# Reshaping a nanobody against a Vibrio DUF2850 protein

The target is a DUF2850 domain-containing protein from Vibrio, possibly just one domain of it.

Target sequence: MVHKSSALRSSRSRFLFVIPLAIVCVFGYFHQQSVDPRKVYGVWVEVDAPPYQSDTLELSSSGVVINNRLVSTSFEFDGKQVTIITGEGATVYVVTGPFDSPRLKRIVPVSPIKQFAKIMM

Starting nanobody: QVQLVESGGGLVQPGGRLRLSCAASGFTFSSHAMQWYRQSPGTERELVAAIPGSGTIADYGDSVKGRFTISRDNAKTTVYLEMNSLKPEDTATYYCSADDDDGEYWGRGTQVTVSS

Predicted starting complex, target first:
Amino acid sequence: MVHKSSALRSSRSRFLFVIPLAIVCVFGYFHQQSVDPRKVYGVWVEVDAPPYQSDTLELSSSGVVINNRLVSTSFEFDGKQVTIITGEGATVYVVTGPFDSPRLKRIVPVSPIKQFAKIMM
Amino acid sequence: QVQLVESGGGLVQPGGRLRLSCAASGFTFSSHAMQWYRQSPGTERELVAAIPGSGTIADYGDSVKGRFTISRDNAKTTVYLEMNSLKPEDTATYYCSADDDDGEYWGRGTQVTVSS
């Protein structure tokens, strides 16, 4: 009577299960990091505005503050664009520029043109 | 490398129509907002239309609202500007643009001339 050696098959089955699960977890982690709204948290000051008329935009977990007034309790971030929806309509900013000098450029509404630079500390 | 190539410009009579196209490559088109700018000699470049990556919240400059329509086809990686009821004031070079971490990308432009 020849008896089994099933231990090898069982060990291979565990490896096949663990490796695909790890790949899925790594992919999920990198996706979550790419759309993390903390990437745009901070205080942003309008550039190329007339003196004494520059707006300030603050993005945080508490929402959107413009010129010291809370205008929304949330915003959406998809990795490239910040979307703020209020009762007055939608505002969309694109994130542009290098990591150490990022800009928010407003594209909705189209007019007037506004761009913000992040205050880096 | 990023490329933006505009086409569809030309000479047209007042009240006419044109459709501009911008073929894009070298980046993930579906995740990027796309913009149309225009510039006449001696003036500053003007943003005339913008469409977010989602395609759901487009907007227009006041001078073109109701006459121009921006749209995108993510499968063809192309953004469009449909221009109706064209006026001599619409005469300009039209540029397609996108923004990314390394700055702004621009096409070479396509000329639109509205003249009788």

Residues are numbered sequentially along each chain, not by an antibody scheme. All structures and binding outcomes here are computed predictions, and none has been measured.

The starting binder sits against target strands and their neighbouring loops. Its CDR1 meets target Lys80 and Gln81, while CDR2 covers a nonpolar patch that includes target Val92, Ile107, Val108 and Val110. Its acidic CDR3 forms salt bridges with target Lys80 and Lys105. Each candidate makes two changes to the running best, initially this design.

## Asp59Asn and Asp102Glu

Problem: Is the binder improved by Asp59Asn with Asp102Glu?

Solution: It appears not; predicted binding worsens greatly, and no reliable pose emerges. In the running best, CDR2's Asp59 lies against target Val108, Pro109 and Val110 and hydrogen-bonds to the Val110 backbone, while CDR3's Asp102 only grazes target Gly97. A neutral amide may accept that bond less well, though either change could be responsible.

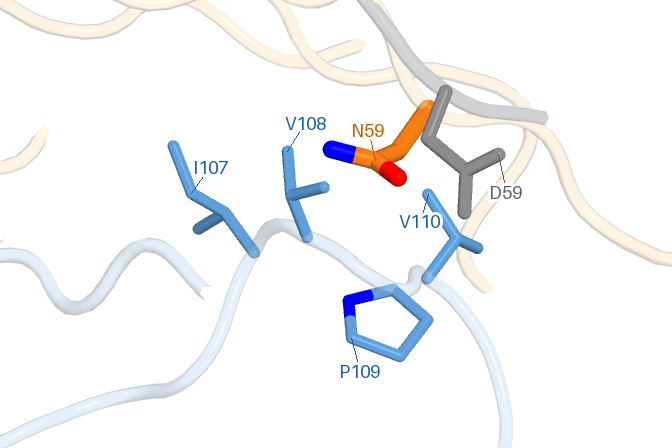
Asp59Asn overlaid on the earlier pose near target Val108 to Val110, with the old side chain gray, the new one orange and target residues blue. Only one of the repeated predictions is pictured each time, with dashes for its possible hydrogen bonds; only those that persist from model to model count as bonds in the text.

## Ala33Val and Gly53Asp

Problem: Could Ala33Val with Gly53Asp tighten the hold on the target?

Solution: No, the modelled hold is far looser, without a dependable pose. CDR1's Ala33 rests on target Gln81, to which CDR2's Gly53 makes a backbone hydrogen bond. Larger side chains may crowd this close approach.

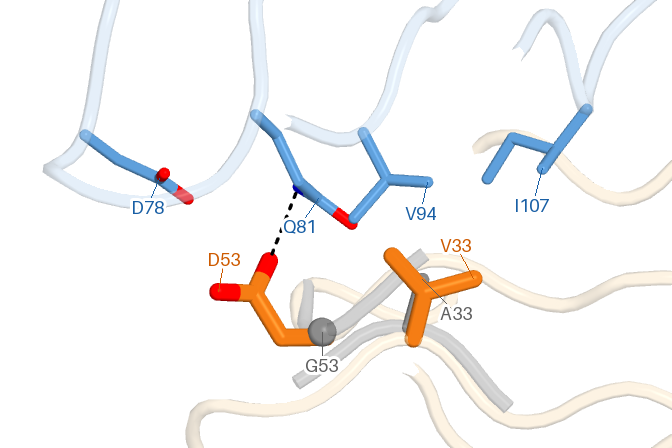
Ala33Val and Gly53Asp near target Asp78, Gln81 and Val94.

## Pro52Arg and Asp102Thr

Problem: Are Pro52Arg and Asp102Thr a help, a hindrance or neither?

Solution: A large predicted hindrance, leaving the placement uncertain. CDR2's Pro52 sits on target Val92, where a long, charged arginine may fit poorly. Binder Asp102 has little contact to lose.

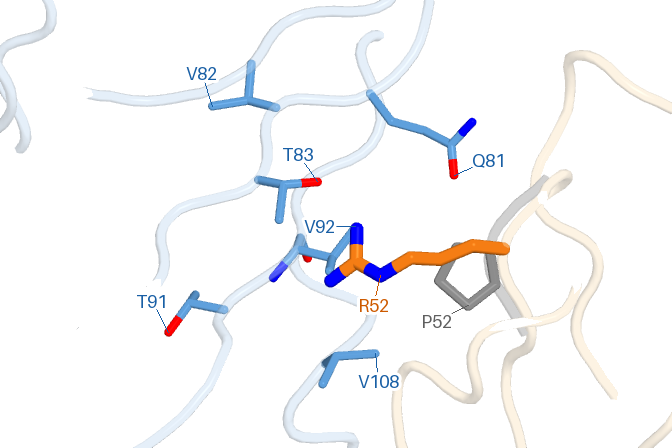
Pro52Arg overlaid on the earlier pose near target Gln81 and Val92.

## Thr56Asp and Asp102Phe

Problem: Does the Thr56Asp, Asp102Phe candidate bind more tightly or more loosely than the running best?

Solution: More tightly, by prediction, so it becomes the running best. CDR2 position 56 makes no lasting contact before or after, and Phe102 gives up the light touch on target Gly97. Elsewhere, binder Ser31 settles against target Lys80, and Gly103 gains a backbone hydrogen bond to target Thr96. Binder Asp100 and Asp101 lose their salt bridges to Lys80, and Asp59 leaves target Pro109. The new side chains explain no gain directly; CDR3 may simply sit differently.

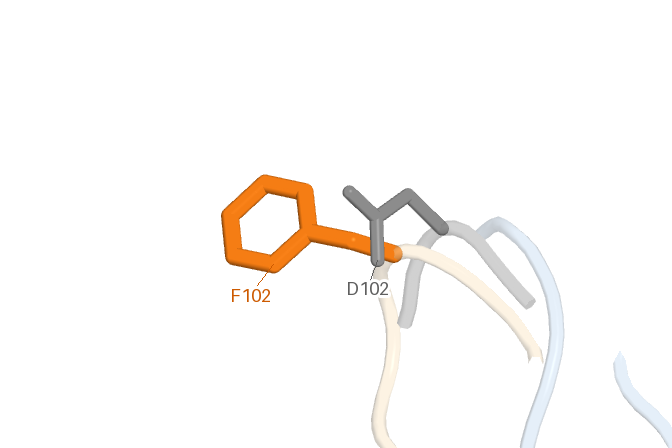
Asp102Phe, with no target residue close enough to draw.

## Ala33Ser and Asp100Thr

Problem: Would a candidate with Ala33Ser and Asp100Thr lose grip?

Solution: Yes, its computed grip loosens sharply, with no convincing pose. Binder Ala33 now just brushes target Gln81, Val94 and Ile107, mostly nonpolar company for a hydroxyl. CDR3's Asp100 makes backbone hydrogen bonds with target Thr96 and Gly97, so its replacement may act through loop shape.

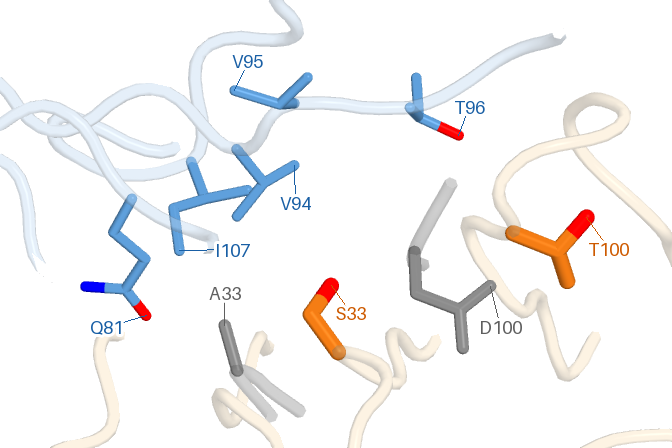
Ala33Ser and Asp100Thr near target Gln81, Val94 and Thr96.

## Asp59Asn and Asp99Ser

Problem: Is there any binding penalty from Asp59Asn with Asp99Ser?

Solution: Yes, a heavy predicted penalty, and the pose becomes unreliable. CDR3's Asp99 lies against target Val94 and Thr96 and forms a salt bridge with Lys105, which serine cannot do. Binder Asp59's bond to the target Val110 backbone may also suffer.

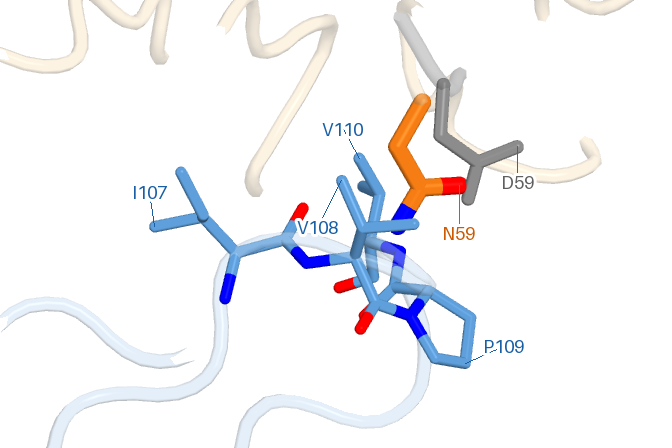
Asp59Asn overlaid on the earlier pose near target Ile107 to Val110.

## Ile57Pro and Asp59Arg

Problem: Do Ile57Pro and Asp59Arg improve the binder?

Solution: It appears not; modelled binding is much worse, with no settled placement. CDR2's Ile57 covers target Ala90 and Val108, and proline could distort the binder's backbone there. Arginine at 59 cannot accept a hydrogen bond through its side chain as aspartate does.

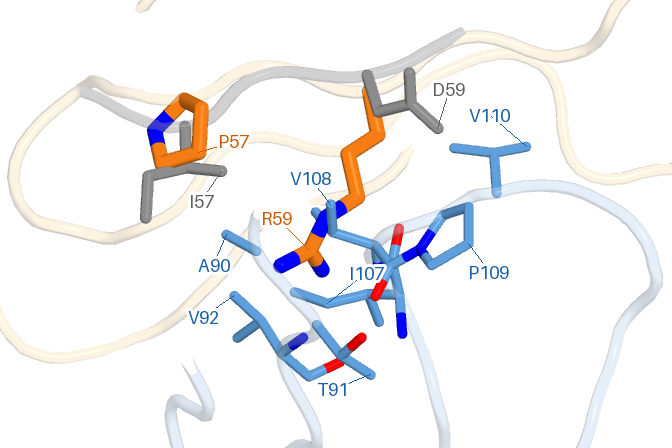
Ile57Pro and Asp59Arg overlaid on the earlier pose near target Ala90, Val108 and Val110.

## Asp100Arg and Glu104Asp

Problem: Could Asp100Arg with Glu104Asp give a tighter hold?

Solution: No, the expected hold is far looser and the pose doubtful. CDR3's Glu104 pairs with target Lys105, which a shorter aspartate may struggle to reach. Arginine also reverses the charge at binder position 100, which bonds to target Thr96 and Gly97.

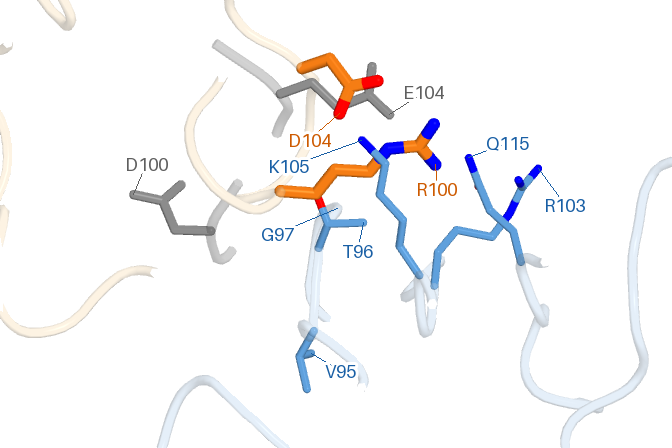
Asp100Arg and Glu104Asp overlaid on the earlier pose near target Thr96, Gly97 and Lys105.

## Pro52Val and Glu104Arg

Problem: What is the verdict on Pro52Val with Glu104Arg: help, hindrance or neither?

Solution: A severe predicted hindrance, with no trustworthy pose. Valine keeps a nonpolar group at the position facing target Val92, but arginine replaces the partner of target Lys105 with a like charge. Repulsion is a plausible cause, although not isolated.

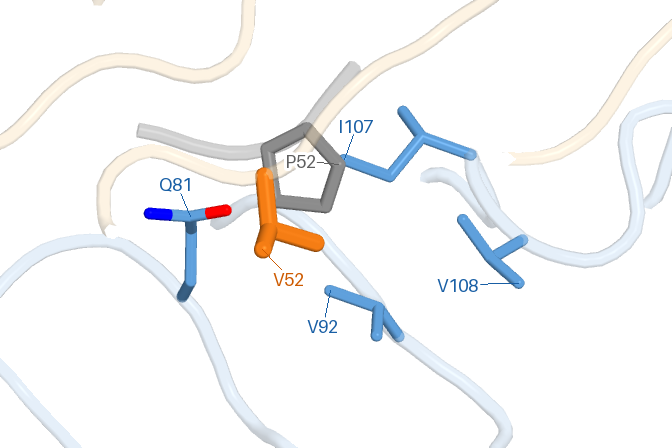
Pro52Val near target Gln81, Val92 and Val108.

## Ala33Leu and Asp100Gln

Problem: Is binding tighter or looser with Ala33Leu and Asp100Gln?

Solution: Far looser in the model, which cannot place the binder reliably. Leucine may overfill the space between binder position 33 and target Gln81, Val94 and Ile107. Glutamine could disturb the loop that presents position 100 to target Thr96 and Gly97.

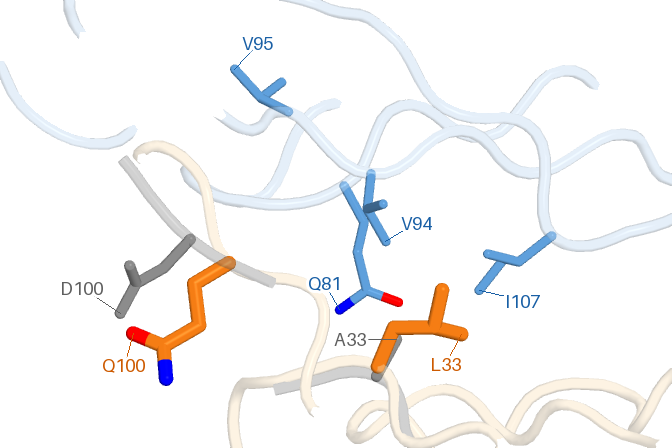
Ala33Leu and Asp100Gln overlaid on the earlier pose near target Gln81, Val94 and Ile107.

## Ser31Asp and Gly103Glu

Problem: Would Ser31Asp with Gly103Glu cost the binder grip?

Solution: Yes, its predicted grip loosens. In CDR1, Asp31 keeps serine's contact with target Lys80 and adds a backbone hydrogen bond to Gln81. In CDR3, Glu103 only skims target Thr96, where glycine made a backbone bond. Binder Asp100 regains its Lys80 salt bridge but loses its bond to target Gly97, while Asp59 returns to target Pro109. The lost backbone bonds may outweigh these gains.

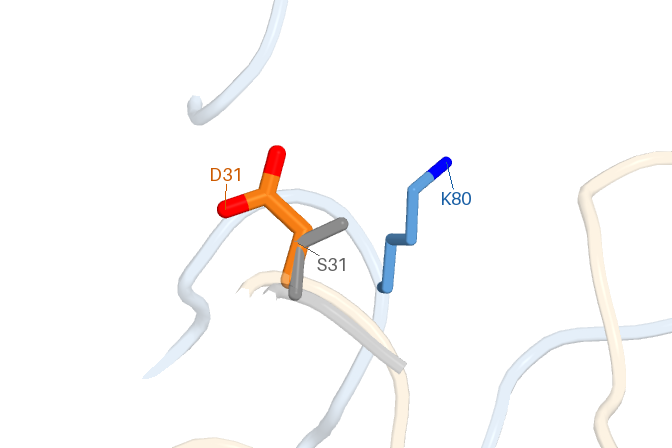
Ser31Asp beside target Lys80.

## Ala50Met and Asp59Ile

Problem: Do Ala50Met and Asp59Ile carry a binding penalty?

Solution: Yes, a large computed one, with no credible pose. CDR2's Ala50 already touches target Ile107, so methionine may lack room. Isoleucine at 59 matches the nearby target valines chemically, but its side chain cannot bond to the Val110 backbone.

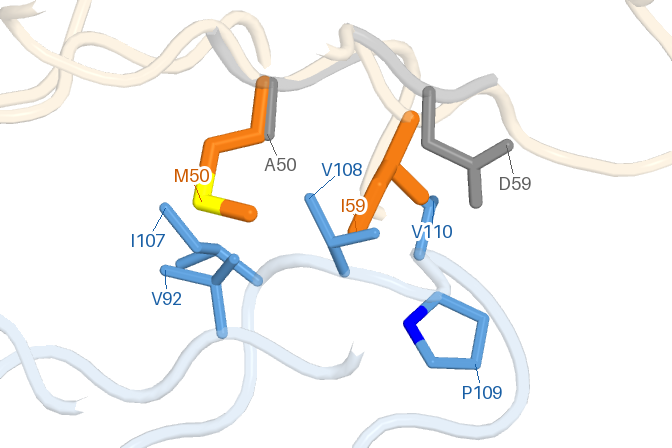
Ala50Met and Asp59Ile overlaid on the earlier pose near target Ile107, Val108 and Val110.

## Phe29Ser and Phe102Lys

Problem: Is the binder improved by Phe29Ser with Phe102Lys?

Solution: It appears so; predicted binding improves, making this the running best. Neither phenylalanine has a lasting target contact, whereas CDR1's new Ser29 hydrogen-bonds to target Lys80 and Lys102 grazes target Gly97 and Pro98. Further hydrogen bonds join the binder's Ser31 backbone, Ser54 and Glu104 to target Lys80, Asp78 and Gln115, respectively. Binder Ser31 and His32 stop packing against Lys80, and Tyr37 loses its bond to target Lys105. The added polar contacts may explain the gain, but neither change can be credited alone.

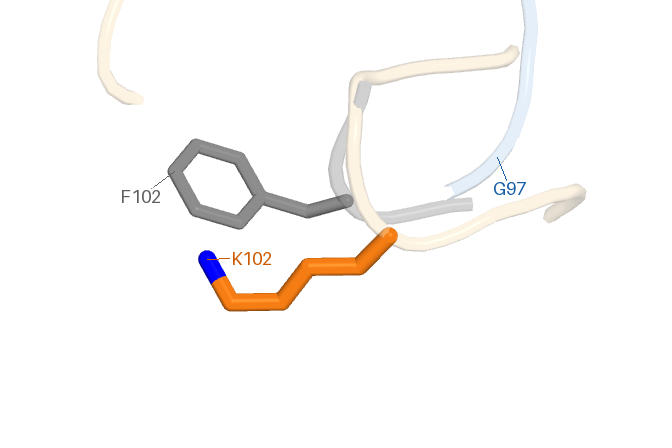
Phe102Lys beside target Gly97.

## Ala50Tyr and Asp59Trp

Problem: Could Ala50Tyr with Asp59Trp strengthen the hold?

Solution: No, the modelled hold is much weaker and the placement unresolved. Large rings probably crowd target Ile107, Val108 and Val110, where the smaller residues already make contact. Tryptophan also removes the carboxylate facing the Val110 backbone.

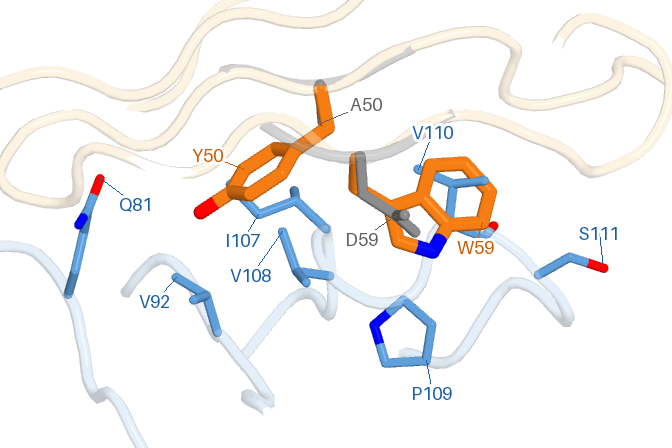
Ala50Tyr and Asp59Trp overlaid on the earlier pose near target Ile107 to Val110.

## Asp99Tyr and Asp100Asn

Problem: Do Asp99Tyr and Asp100Asn help, hinder or do neither?

Solution: They hinder predicted binding greatly, leaving no reliable pose. Binder Asp99 now hydrogen-bonds to target Thr96 as well as pairing with Lys105, and tyrosine swaps its charge for bulk. Asp100 meets target Gly97 backbone to backbone, so contacts say little about asparagine's part.

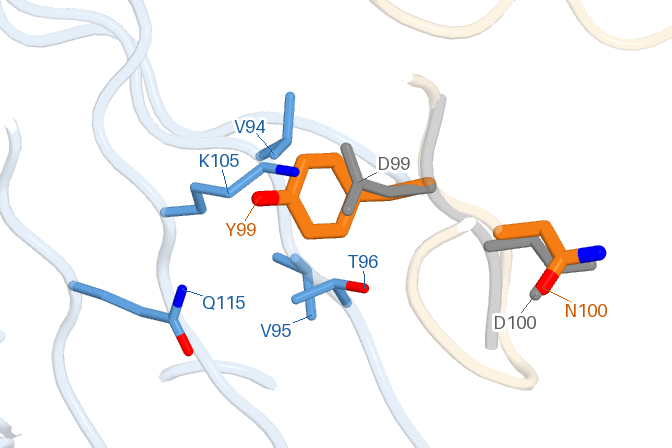
Asp99Tyr and Asp100Asn overlaid on the earlier pose near target Val94, Thr96 and Lys105.

## Ser29Phe and Pro52Asp

Problem: Does the Ser29Phe, Pro52Asp candidate bind more tightly or more loosely?

Solution: Far more loosely by prediction, with an uncertain pose. Phenylalanine cannot make serine's side-chain bond to target Lys80, but earlier designs dock with Phe29. That casts suspicion on the charge placed beside nonpolar target Val92.

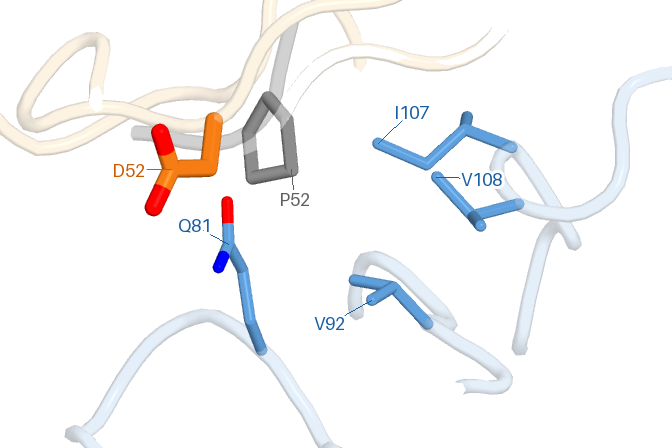
Pro52Asp overlaid on the earlier pose near target Gln81 and Val92.

## Ser31Ile and Pro52Asn

Problem: Would Ser31Ile with Pro52Asn loosen the grip?

Solution: No, the computed grip tightens, and this becomes the running best. Binder Asn52 trades proline's contact with target Val92 for a hydrogen bond to Gln81, which a compact, neutral amide may suit. Ile31 makes no lasting contact, losing the backbone bond to target Lys80. Binder His32 now rests on Lys80 and bonds to the target Val95 backbone, while Ala33 packs against target Val94. Binder Ser29 releases Lys80, and Gln35 leaves target Lys105 and Ile107. The gain belongs to the pair.

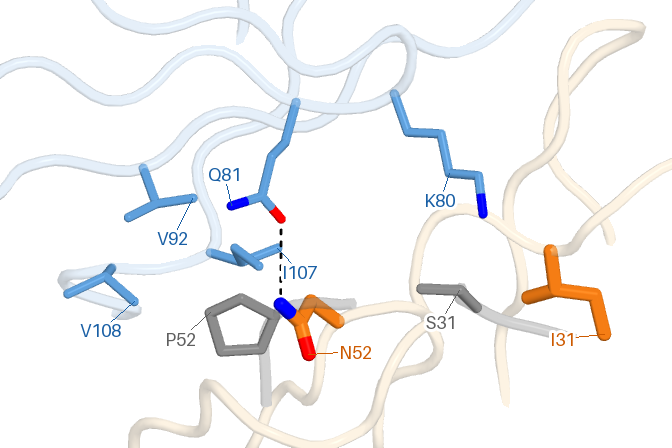
Ser31Ile and Pro52Asn near target Lys80, Gln81 and Val92.

## Ala33Pro and Lys102Asp

Problem: Is there a binding penalty from Ala33Pro with Lys102Asp?

Solution: Yes, a predicted penalty. Proline extends alanine's contact with target Val94 to Gln81 and Ile107, while Asp102 loses lysine's light touch on target Gly97 and Pro98. Binder Gly53 gains a backbone bond to Gln81, and Ile57 meets target Ala90 and Val92. However, binder His32 and Asn52 lose their hydrogen bonds, and Leu47 leaves target Ile113. The extra packing apparently fails to compensate.

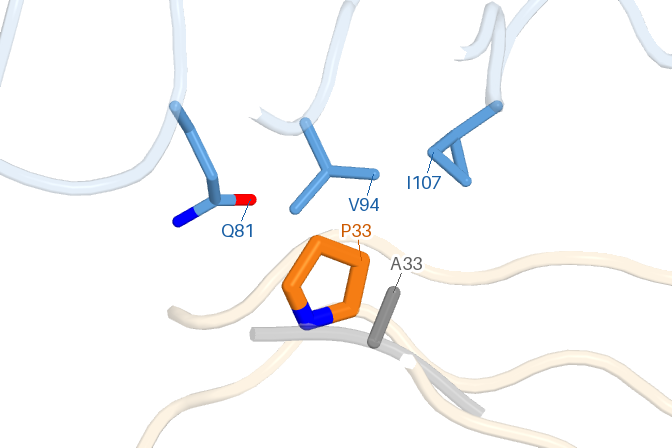
Ala33Pro near target Gln81, Val94 and Ile107.

## The final design and the target's preferences

The best design overall carries Phe29Ser, Ser31Ile, Pro52Asn, Thr56Asp and Asp102Lys. Its interface is confidently modelled, and its predicted binding is far better than the starting design's.

Final sequence: QVQLVESGGGLVQPGGRLRLSCAASGFTSSIHAMQWYRQSPGTERELVAAINGSGDIADYGDSVKGRFTISRDNAKTTVYLEMNSLKPEDTATYYCSADDDKGEYWGRGTQVTVSS

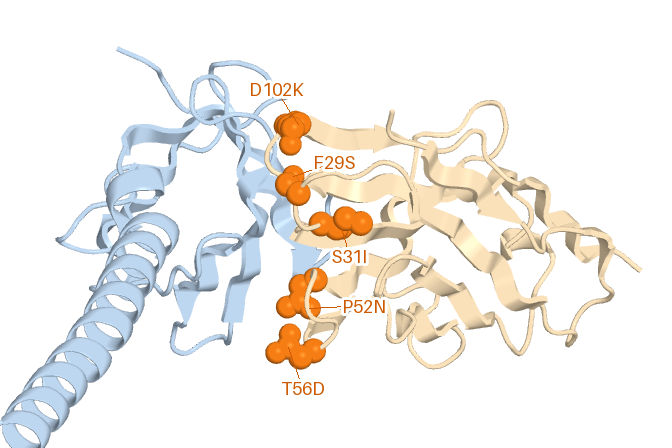
The final complex, with the target pale blue, the binder pale orange and side chains that differ from the start as orange spheres.

Because changes come in pairs, single-position preferences remain inferences. The predictions favor acidic binder residues at 99 and 104 around target Lys105, with Asp100 and Gly103 making backbone bonds to target Gly97 and Thr96. They also favor Asp59 against the target Val110 backbone; every candidate replacing it fares far worse.

Small alanines at binder positions 33 and 50 suit target Val94 and Ile107, while framework Tyr37 and Leu47 cover target Ile113, with Leu47 also on Val110. Binder His32 and Asn52 supply hydrogen bonds to the target Val95 backbone and Gln81. Salt bridges to target Lys80 appear dispensable, and binder position 102 tolerates varied chemistry.

The predictions argue against bulk at binder positions 33 and 50, charge at 52, replacing Asp59, Asp100 or Gly103, and weakening the acidic pair that meets target Lys105.